Q: The target is a bacterial DUF4160 domain-containing protein: MKRTGAFFDHAATRTMPKLSEFYGIQIFIYGREHGIPHFHAKYQGSEIVIAIGTLAVLEGSIAGRAFGLVMEWAALHNAELSAAWAALQSGNVPARIEPLK

The starting nanobody, numbered sequentially along its chain, is: QVQLVESGGALVQPGGSLRLSCAASGFTPNTLMARWYRQAPGKEREWVAAILLYSGVKTYEDSVKGRFTISRDDARNTVYLQMNSLKPEDTAVYYCAAMDFELDPDTIHVRVYDHWGQGTQVTVSS

A model of the two together, with the target as the first chain:
């Protein structure tokens, strides 16, 4: 398998806008990621990756209470998450999203 | 264990309407959401809609927004998919799925998994 530009993998993760924060949970979307639209949630040193739209868990895990809050927030703001993904894919700065109340 | 049975699939004309039902043996407090998926012959299964069972918040795939509505009857442990303005492209086997979780007793982290129904055929044709 051929990998060109491997030294930029770490730099790509540095373009990781925080879209929201609530109850100790941080919501991120990564620039230059491929695959289906998704977002990341971080909580107390753990991380989970969730598909936008379907809300399927793609990778990782977090504590159950945080997971429930993330799922509710993501369902309420699904259109905004889709817009943030599209903005980032177009090289634009995505909008911040209101925290879970 | 949750068991799901879909019903309501039929042959309908373009522009018609149809309501699918997904009867559960019993959603539990560990059941977070119900979803509808569909699979046309020779194609990958695709997501259609979801409803969070606790809050009632709903999401939809772009091609069905404004035409399909997911809902739940709390008293009947049943999730519905109301399909309006049907097109031939909506022809597929429709599957209901429920996302359950369990907690690791030591870490309290979730492990999620889906339960699936058997599917119900919807055909949109003249």
């Amino acid at each position: 398998m051929k990998r060109t530009g491997a030294f930029f993998d770490h730099a790509a993760t540095r373009t990781m806008p925080k879209l929201s924060e609530f109850y100790g949970i941080q919501i991120f979307i990564y620039g230059r990621e491929h695959g289906i639209p998704h977002f990341h949630a971080k909580y107390q040193g753990s991380e989970i990756v969730i598909a936008i739209g379907t809300l399927a868990v793609l990778e990782g895990s977090i504590a159950g209470r945080a997971f429930g809050l993330v799922m509710e927030w993501a369902a309420l703001h699904n259109a905004e998450l889709s817009a943030a993904w599209a903005a980032l894919q177009s090289g634009n700065v995505p909008a911040r999203i209101e925290p879970l109340k | 264990q949750v068991q799901l049975v879909e019903s309501g699939g039929a042959l309908v004309q373009p522009g018609g309407s149809l309501r699918l039902s997904c009867a559960a043996s019993g959603f539990t407090p560990n059941t977070l959401m119900a979803r509808w998926y569909r699979q046309a012959p020779g194609k990958e299964r695709e997501w259609v809609a979801a409803i969070l069972l606790y809050s009632g918040v709903k999401t939809y795939e772009d091609s069905v927004k404004g035409r399909f509505t997911i809902s739940r009857d709390d008293a009947r442990n049943t999730v519905y998919l109301q399909m309006n303005s049907l097109k031939p492209e909506d022809t597929a086997v429709y599957y209901c799925a429920a996302m359950d979780f369990e907690l690791d007793p030591d870490t309290i982290h979730v492990r999620v998994y889906d339960h699936w129904g058997q599917g119900t055929q919807v055909t949109v044709s003249s």

A: All structures and binding effects here are predictions, so experiments might disagree.

Q: The first candidate is R35L+L52P. The binder's R35, in CDR1, hydrogen-bonds to the backbone of target T54, while L52, in CDR2, rests against target E72 and A75. What happens?

A: Predicted affinity falls sharply, and no reliable binding arrangement emerges. Leucine cannot supply arginine's hydrogen bond and proline may distort CDR2, so either could be responsible.

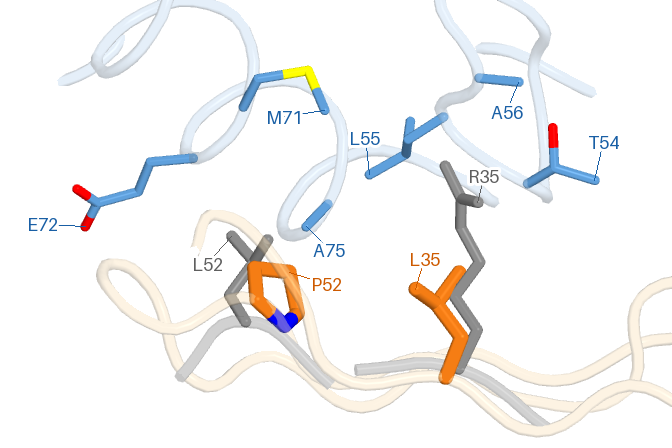
R35L+L52P is overlaid on the earlier pose near target T54, E72 and A75, with old side chains gray, new ones orange and target residues blue. Only one of the repeated predictions is pictured each time, with dashes for its possible hydrogen bonds; the description keeps to bonds found in a majority of the models.

Q: What about R35K+L52F at the same positions?

A: Predicted binding is again greatly reduced, with the placement uncertain. Lysine keeps the charge but may lack arginine's reach, and phenylalanine may crowd the target helix. The start remains the working design.

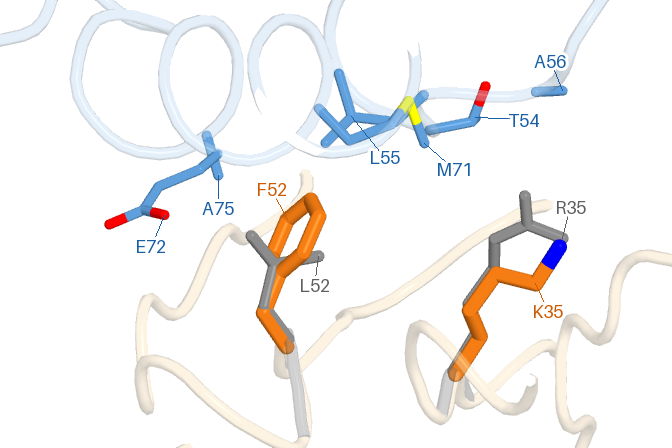
R35K+L52F is overlaid on the earlier pose near target T54, E72 and A75.

Q: In CDR1, L32 touches target F67. In CDR3, I108 touches target A63 and shares a backbone hydrogen bond with G64. What does L32I+I108G do?

A: Predicted affinity rises substantially, and this becomes the working design. I32 reaches target M71 as well as F67, while G108 keeps the backbone bond. Binder H109 switches its hydrogen bond from target S46 to S61, and V110 loses its bond to S61. Fuller hydrophobic packing or a freer backbone could explain the gain, but the mutations are not separated.

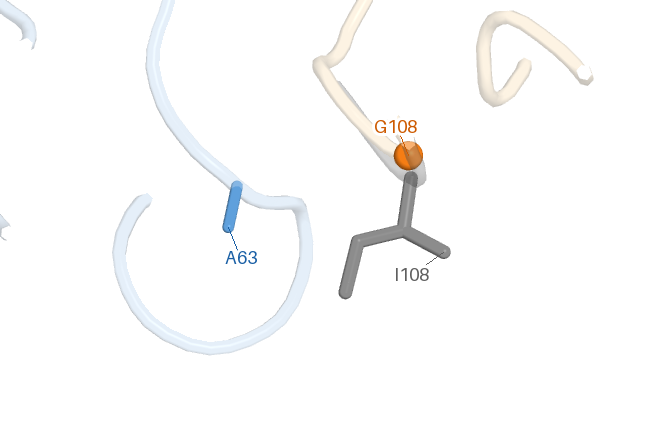
I108G is shown beside target A63.

Q: Next is T59M+H109S. T59, in CDR2, now bonds to the backbone of target G53 and touches N78, while H109 lies along target S61, I62 and A63. How does it fare?

A: Predicted binding is reduced. M59 contacts target G53, L55, A75 and N78 but makes no hydrogen bond, and S109 only grazes the target loop. Those losses probably outweigh the contacts gained here and elsewhere.

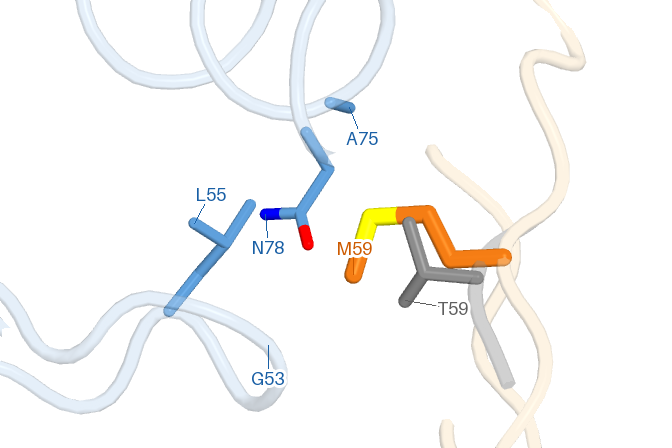
T59M is shown with target G53, L55, A75 and N78.

Q: In CDR3, F101 has no lasting contact and L103 just brushes target G64. What comes of F101L+L103A?

A: Predicted binding is essentially unchanged, so neither mutation is kept. L101 meets target F67, and A103 makes no consistent contact. These positions seem peripheral.

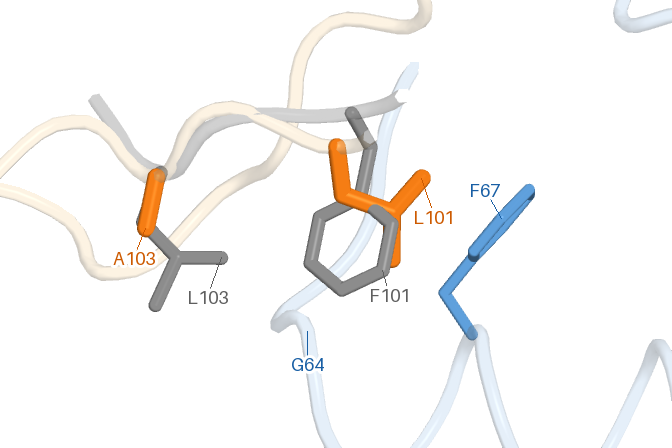
F101L+L103A is shown near target G64 and F67.

Q: And L52W+H109F, replacing the leucine against target A75 and the histidine bonded to target S61?

A: There is a large fall in predicted affinity, with no dependable pose. Tryptophan may be too bulky beside the helix, and phenylalanine lacks histidine's hydrogen-bonding nitrogens.

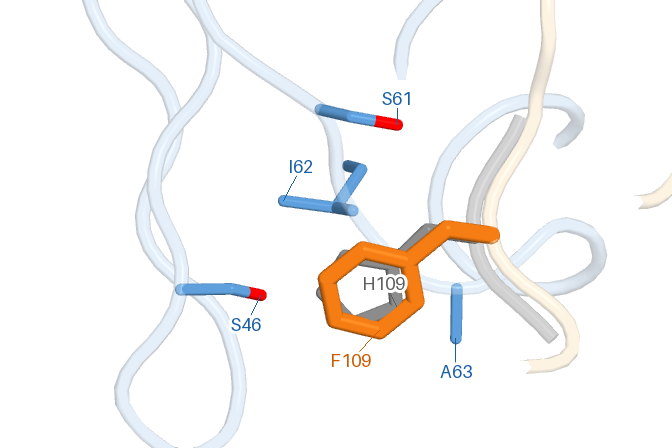
H109F is shown with target S46, S61, I62 and A63.

Q: L52F+V57W+L103R changes that same leucine, the binder's V57 on target A75 and L76, and L103 near target G64. What is the result?

A: Predicted binding is much reduced, and the complex is too uncertain to assign contacts. Two larger aromatic residues plausibly overfill the space between CDR2 and the helix, though the arginine could contribute.

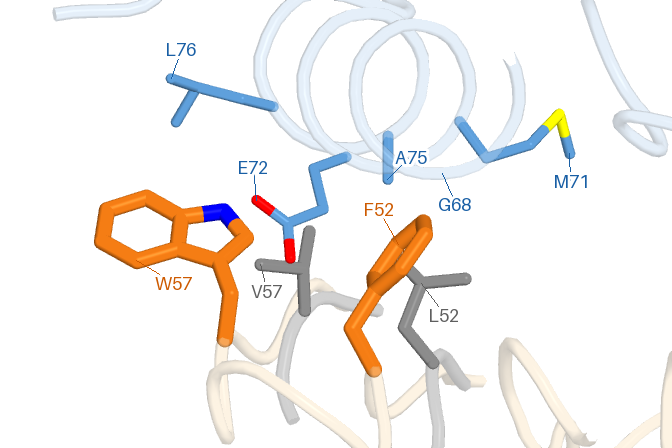
L52F+V57W is shown against target M71, E72, A75 and L76.

Q: In CDR3, M99 lightly touches target L55, A56, V57, F67 and M71, while D100 has no stable partner on the target. What about M99E+D100T?

A: Predicted affinity falls steeply, leaving no trustworthy placement. A likely cost is moving charged glutamate out of water and against a nonpolar patch.

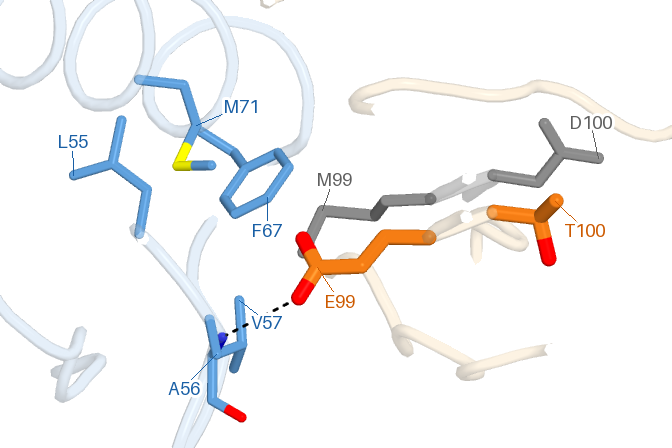
M99E+D100T is shown near target L55, V57, F67 and M71.

Q: In CDR2, Y54 leans on target E72, and V57 on target A75 and L76. How does Y54R+V57I compare?

A: Predicted binding is improved, and both mutations join the working design. I57 keeps valine's partners, while R54 makes no persistent contact. The contacts do not explain the gain, though longer-range attraction between arginine and target E72 is possible.

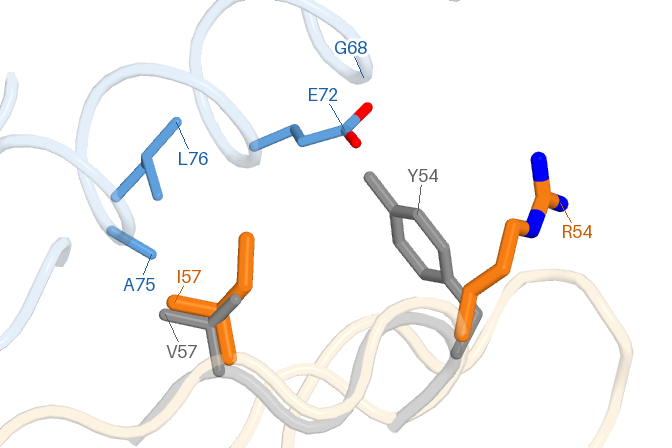
Y54R+V57I is shown with target E72, A75 and L76.

Q: I57T+H109G replaces that isoleucine on target A75 and L76, along with the histidine bonded to target S61. What follows?

A: Predicted affinity holds about level, and the working design stays. T57 keeps the helix contacts, while G109 only skims the target and G108 loses its bond to target G64. New contacts may compensate, including M99 with target F67 and a backbone bond from V110 to target S61.

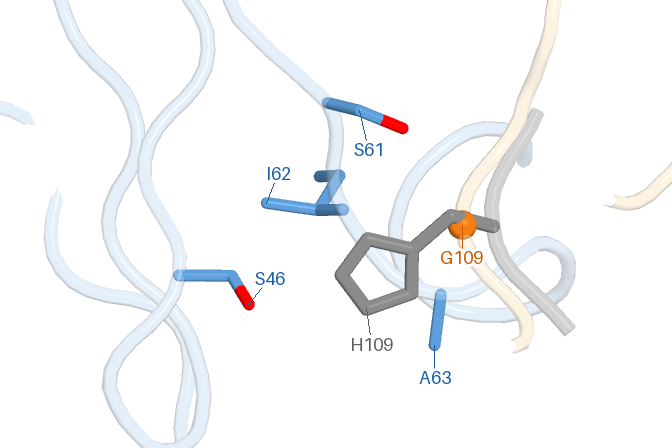
H109G is shown beside target S61, I62 and A63.

Q: What of R35L+S55K+I57R? R35 bonds to target T54, S55 in CDR2 grazes target E72, and I57 covers target A75 and L76.

A: Predicted binding is severely reduced, with no clear docking geometry. Losing the R35 hydrogen bond may hurt, as may putting a long, charged side chain on a hydrophobic part of the helix.

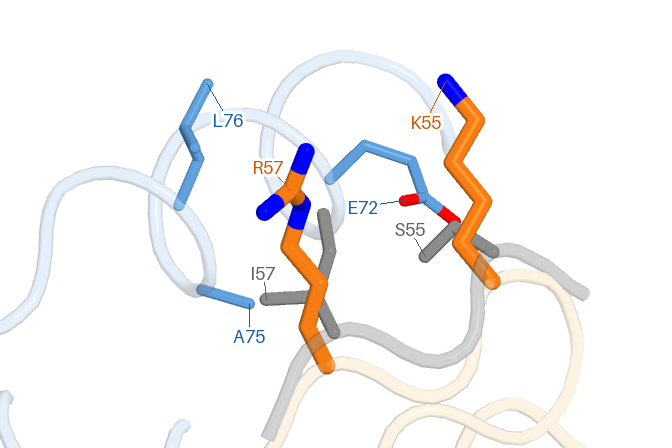
S55K+I57R is shown near target E72, A75 and L76.

Q: I32L+S55T+V110Y alters I32 on target F67 and M71, and S55 near target E72. V110, in CDR3, touches target F67 and pairs its backbone with I62. How does that go?

A: Predicted affinity falls a long way, and the pose is unresolved. Tyrosine may not fit where the backbones run so close together, and reverting position 32 may give up the contact with target M71.

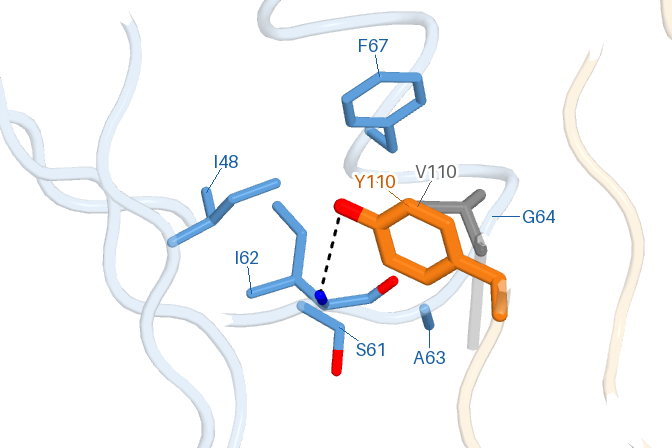
V110Y is shown among target I48, I62 and F67.

Q: M33, in CDR1, sits against target L55, and T59 currently touches target A75 and N78. What does M33S+T59S give?

A: It gives strongly reduced predicted binding, without a reliable arrangement. Both serines remove nonpolar surface, probably leaving too little to cover this part of the target.

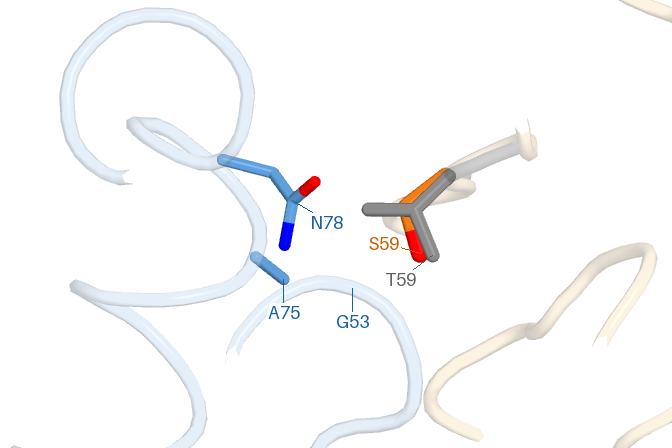
T59S is shown with target G53, A75 and N78.

Q: K58, in CDR2, has no regular target contact, while M99 now rests on target M71. What happens with K58T+M99E?

A: Predicted affinity falls heavily. T58 is also out of steady contact, and E99 only brushes target L55, V57 and M71. With a large loss in both candidates containing M99E, charge at this hydrophobic patch is the likeliest cause.

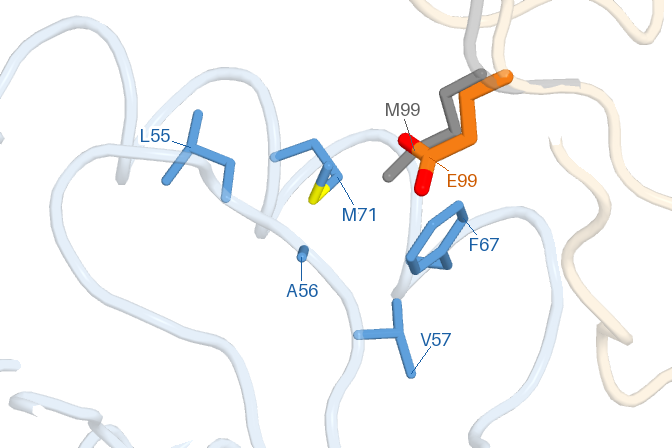
M99E is shown facing target L55, V57, F67 and M71.

Q: L103I+H109W+V112I lies entirely in CDR3. L103 is near target G64, H109 bonds to target S61, and V112 touches target V57 and F67. What is the effect?

A: Predicted binding is greatly reduced. I103 and I112 keep the earlier contacts, but W109 lies against target S46 and S61, losing the hydrogen bond and the packing with I62 and A63. Since a candidate with glycine here holds level, tryptophan's bulk may matter more than the lost contacts. Crowding by I112 is also possible.

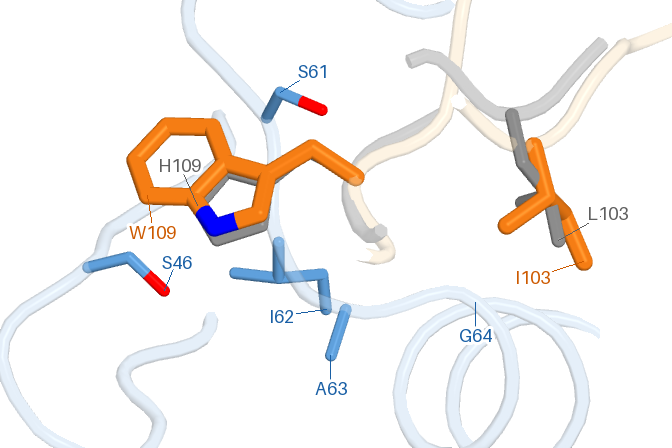
L103I+H109W is shown with target S46, S61, I62, A63 and G64.

Q: And I57V+K58A+T59Y in CDR2? I57 touches target A75 and L76, K58 has no steady contact, and T59 meets target A75 and N78.

A: Predicted affinity rises, making this the working design. The binder's V57 keeps the same partners and A58 stays clear. Y59 hydrogen-bonds to the backbone of target G53 and spreads across G53, L55, A75 and N78. A ring that packs while its hydroxyl bonds is a plausible reason, although tyrosine is not tried alone.

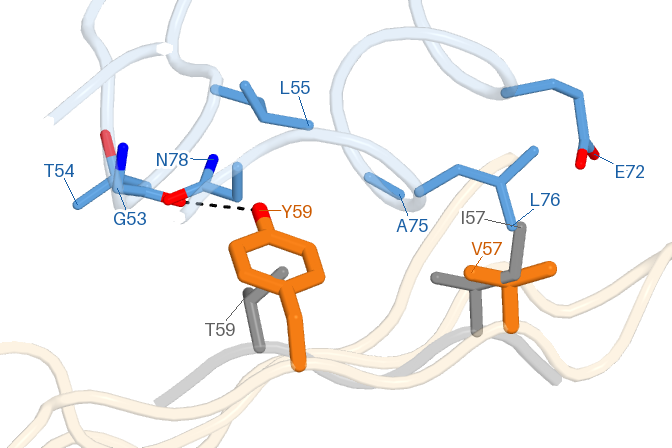
I57V+T59Y is shown with target G53, L55, A75, L76 and N78.

Q: V57Y+V110L replaces two binder valines, one on target A75 and L76, the other by target I62 and F67. How does it compare?

A: A steep fall in predicted affinity follows, with no credible pose. Both side chains grow, which suggests that at least one site has little spare room.

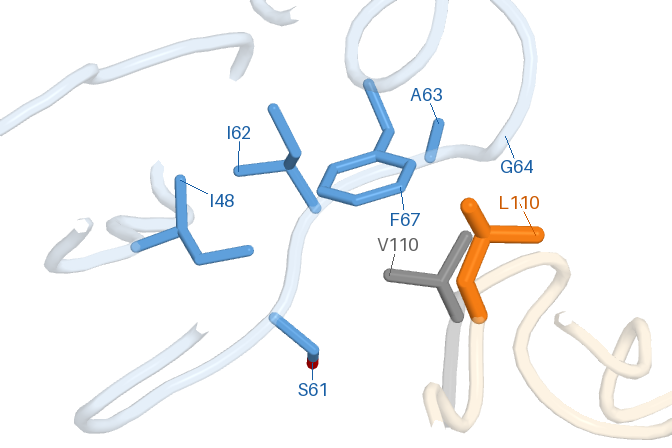
V110L is shown among target I48, I62 and F67.

Q: R35, Y59 and V110 hydrogen-bond to the target backbone at T54, G53 and I62, respectively. What does R35Y+Y59H+V110D do?

A: Predicted binding is drastically reduced, and the new contacts cannot be trusted. Tyrosine at 35 and histidine at 59 may miss the earlier bonds, while aspartate would bring charge beside target F67.

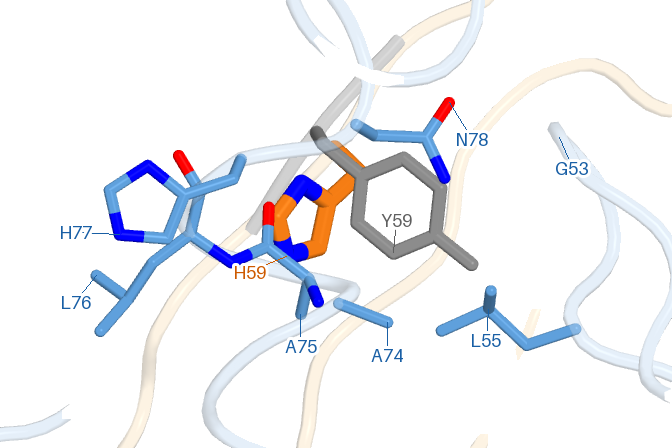
Y59H is overlaid on the earlier pose near target G53, L55, A75 and N78.

Q: What about M33V+Y59T, changing the methionine on target L55 and the tyrosine spanning target G53, L55, A75 and N78?

A: Predicted affinity falls. V33 only grazes target T54 and M71, and binder M99 loses its packing with M71. T59 still bonds to target G53 and touches N78, but no longer covers L55 or A75. Lost packing therefore seems the likely cost, despite a new bond from R35 to the backbone of target L55.

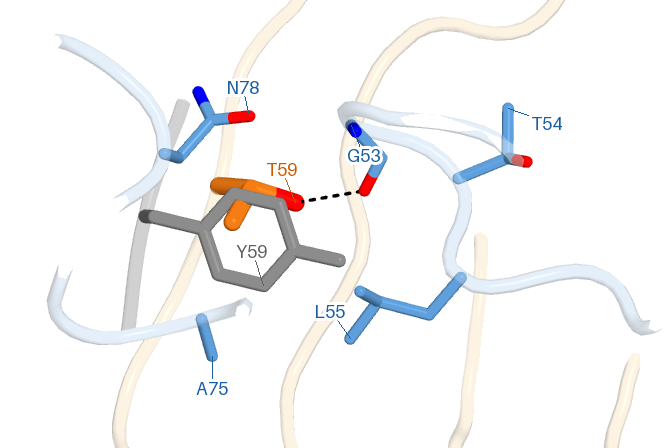
Y59T is shown with target G53, L55, A75 and N78.

Q: Which design comes out best overall?

A: It is the working design carrying L32I+Y54R+K58A+T59Y+I108G relative to the start, with greatly improved predicted binding and a confidently modelled interface. Its sequence is: QVQLVESGGALVQPGGSLRLSCAASGFTPNTIMARWYRQAPGKEREWVAAILLRSGVAYYEDSVKGRFTISRDDARNTVYLQMNSLKPEDTAVYYCAAMDFELDPDTGHVRVYDHWGQGTQVTVSS

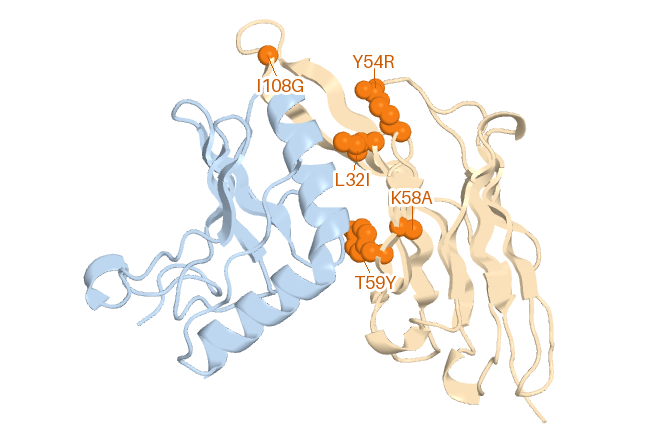
The final complex shows the target in pale blue and the binder in pale orange, with side chains that differ from the start as orange spheres.

Q: What does this target want from a binder?

A: The predictions favor closely fitted nonpolar side chains over its hydrophobic surface. Binder I32, M99, V110 and V112 cover the patch around target F67 and M71, and M33 covers target L55. Binder L52 and V57 meet the helix around target A75, where position 57 also accommodates isoleucine or threonine.

They also favor hydrogen bonds around that core: R35 to the backbone of target T54, S55 to target E72, and Y59 to the backbone of target G53, with its ring bridging loop and helix. In CDR3, compact G108 and V110 pair backbones with target G64 and I62. H109 suits target S61, though glycine appears tolerable there.

Because mutations come in groups, individual blame is an inference. Still, the predictions argue against replacing R35, shrinking M33, adding charge at binder positions 57, 99 or 110, and placing large aromatics at 52, 57, 109 or 110.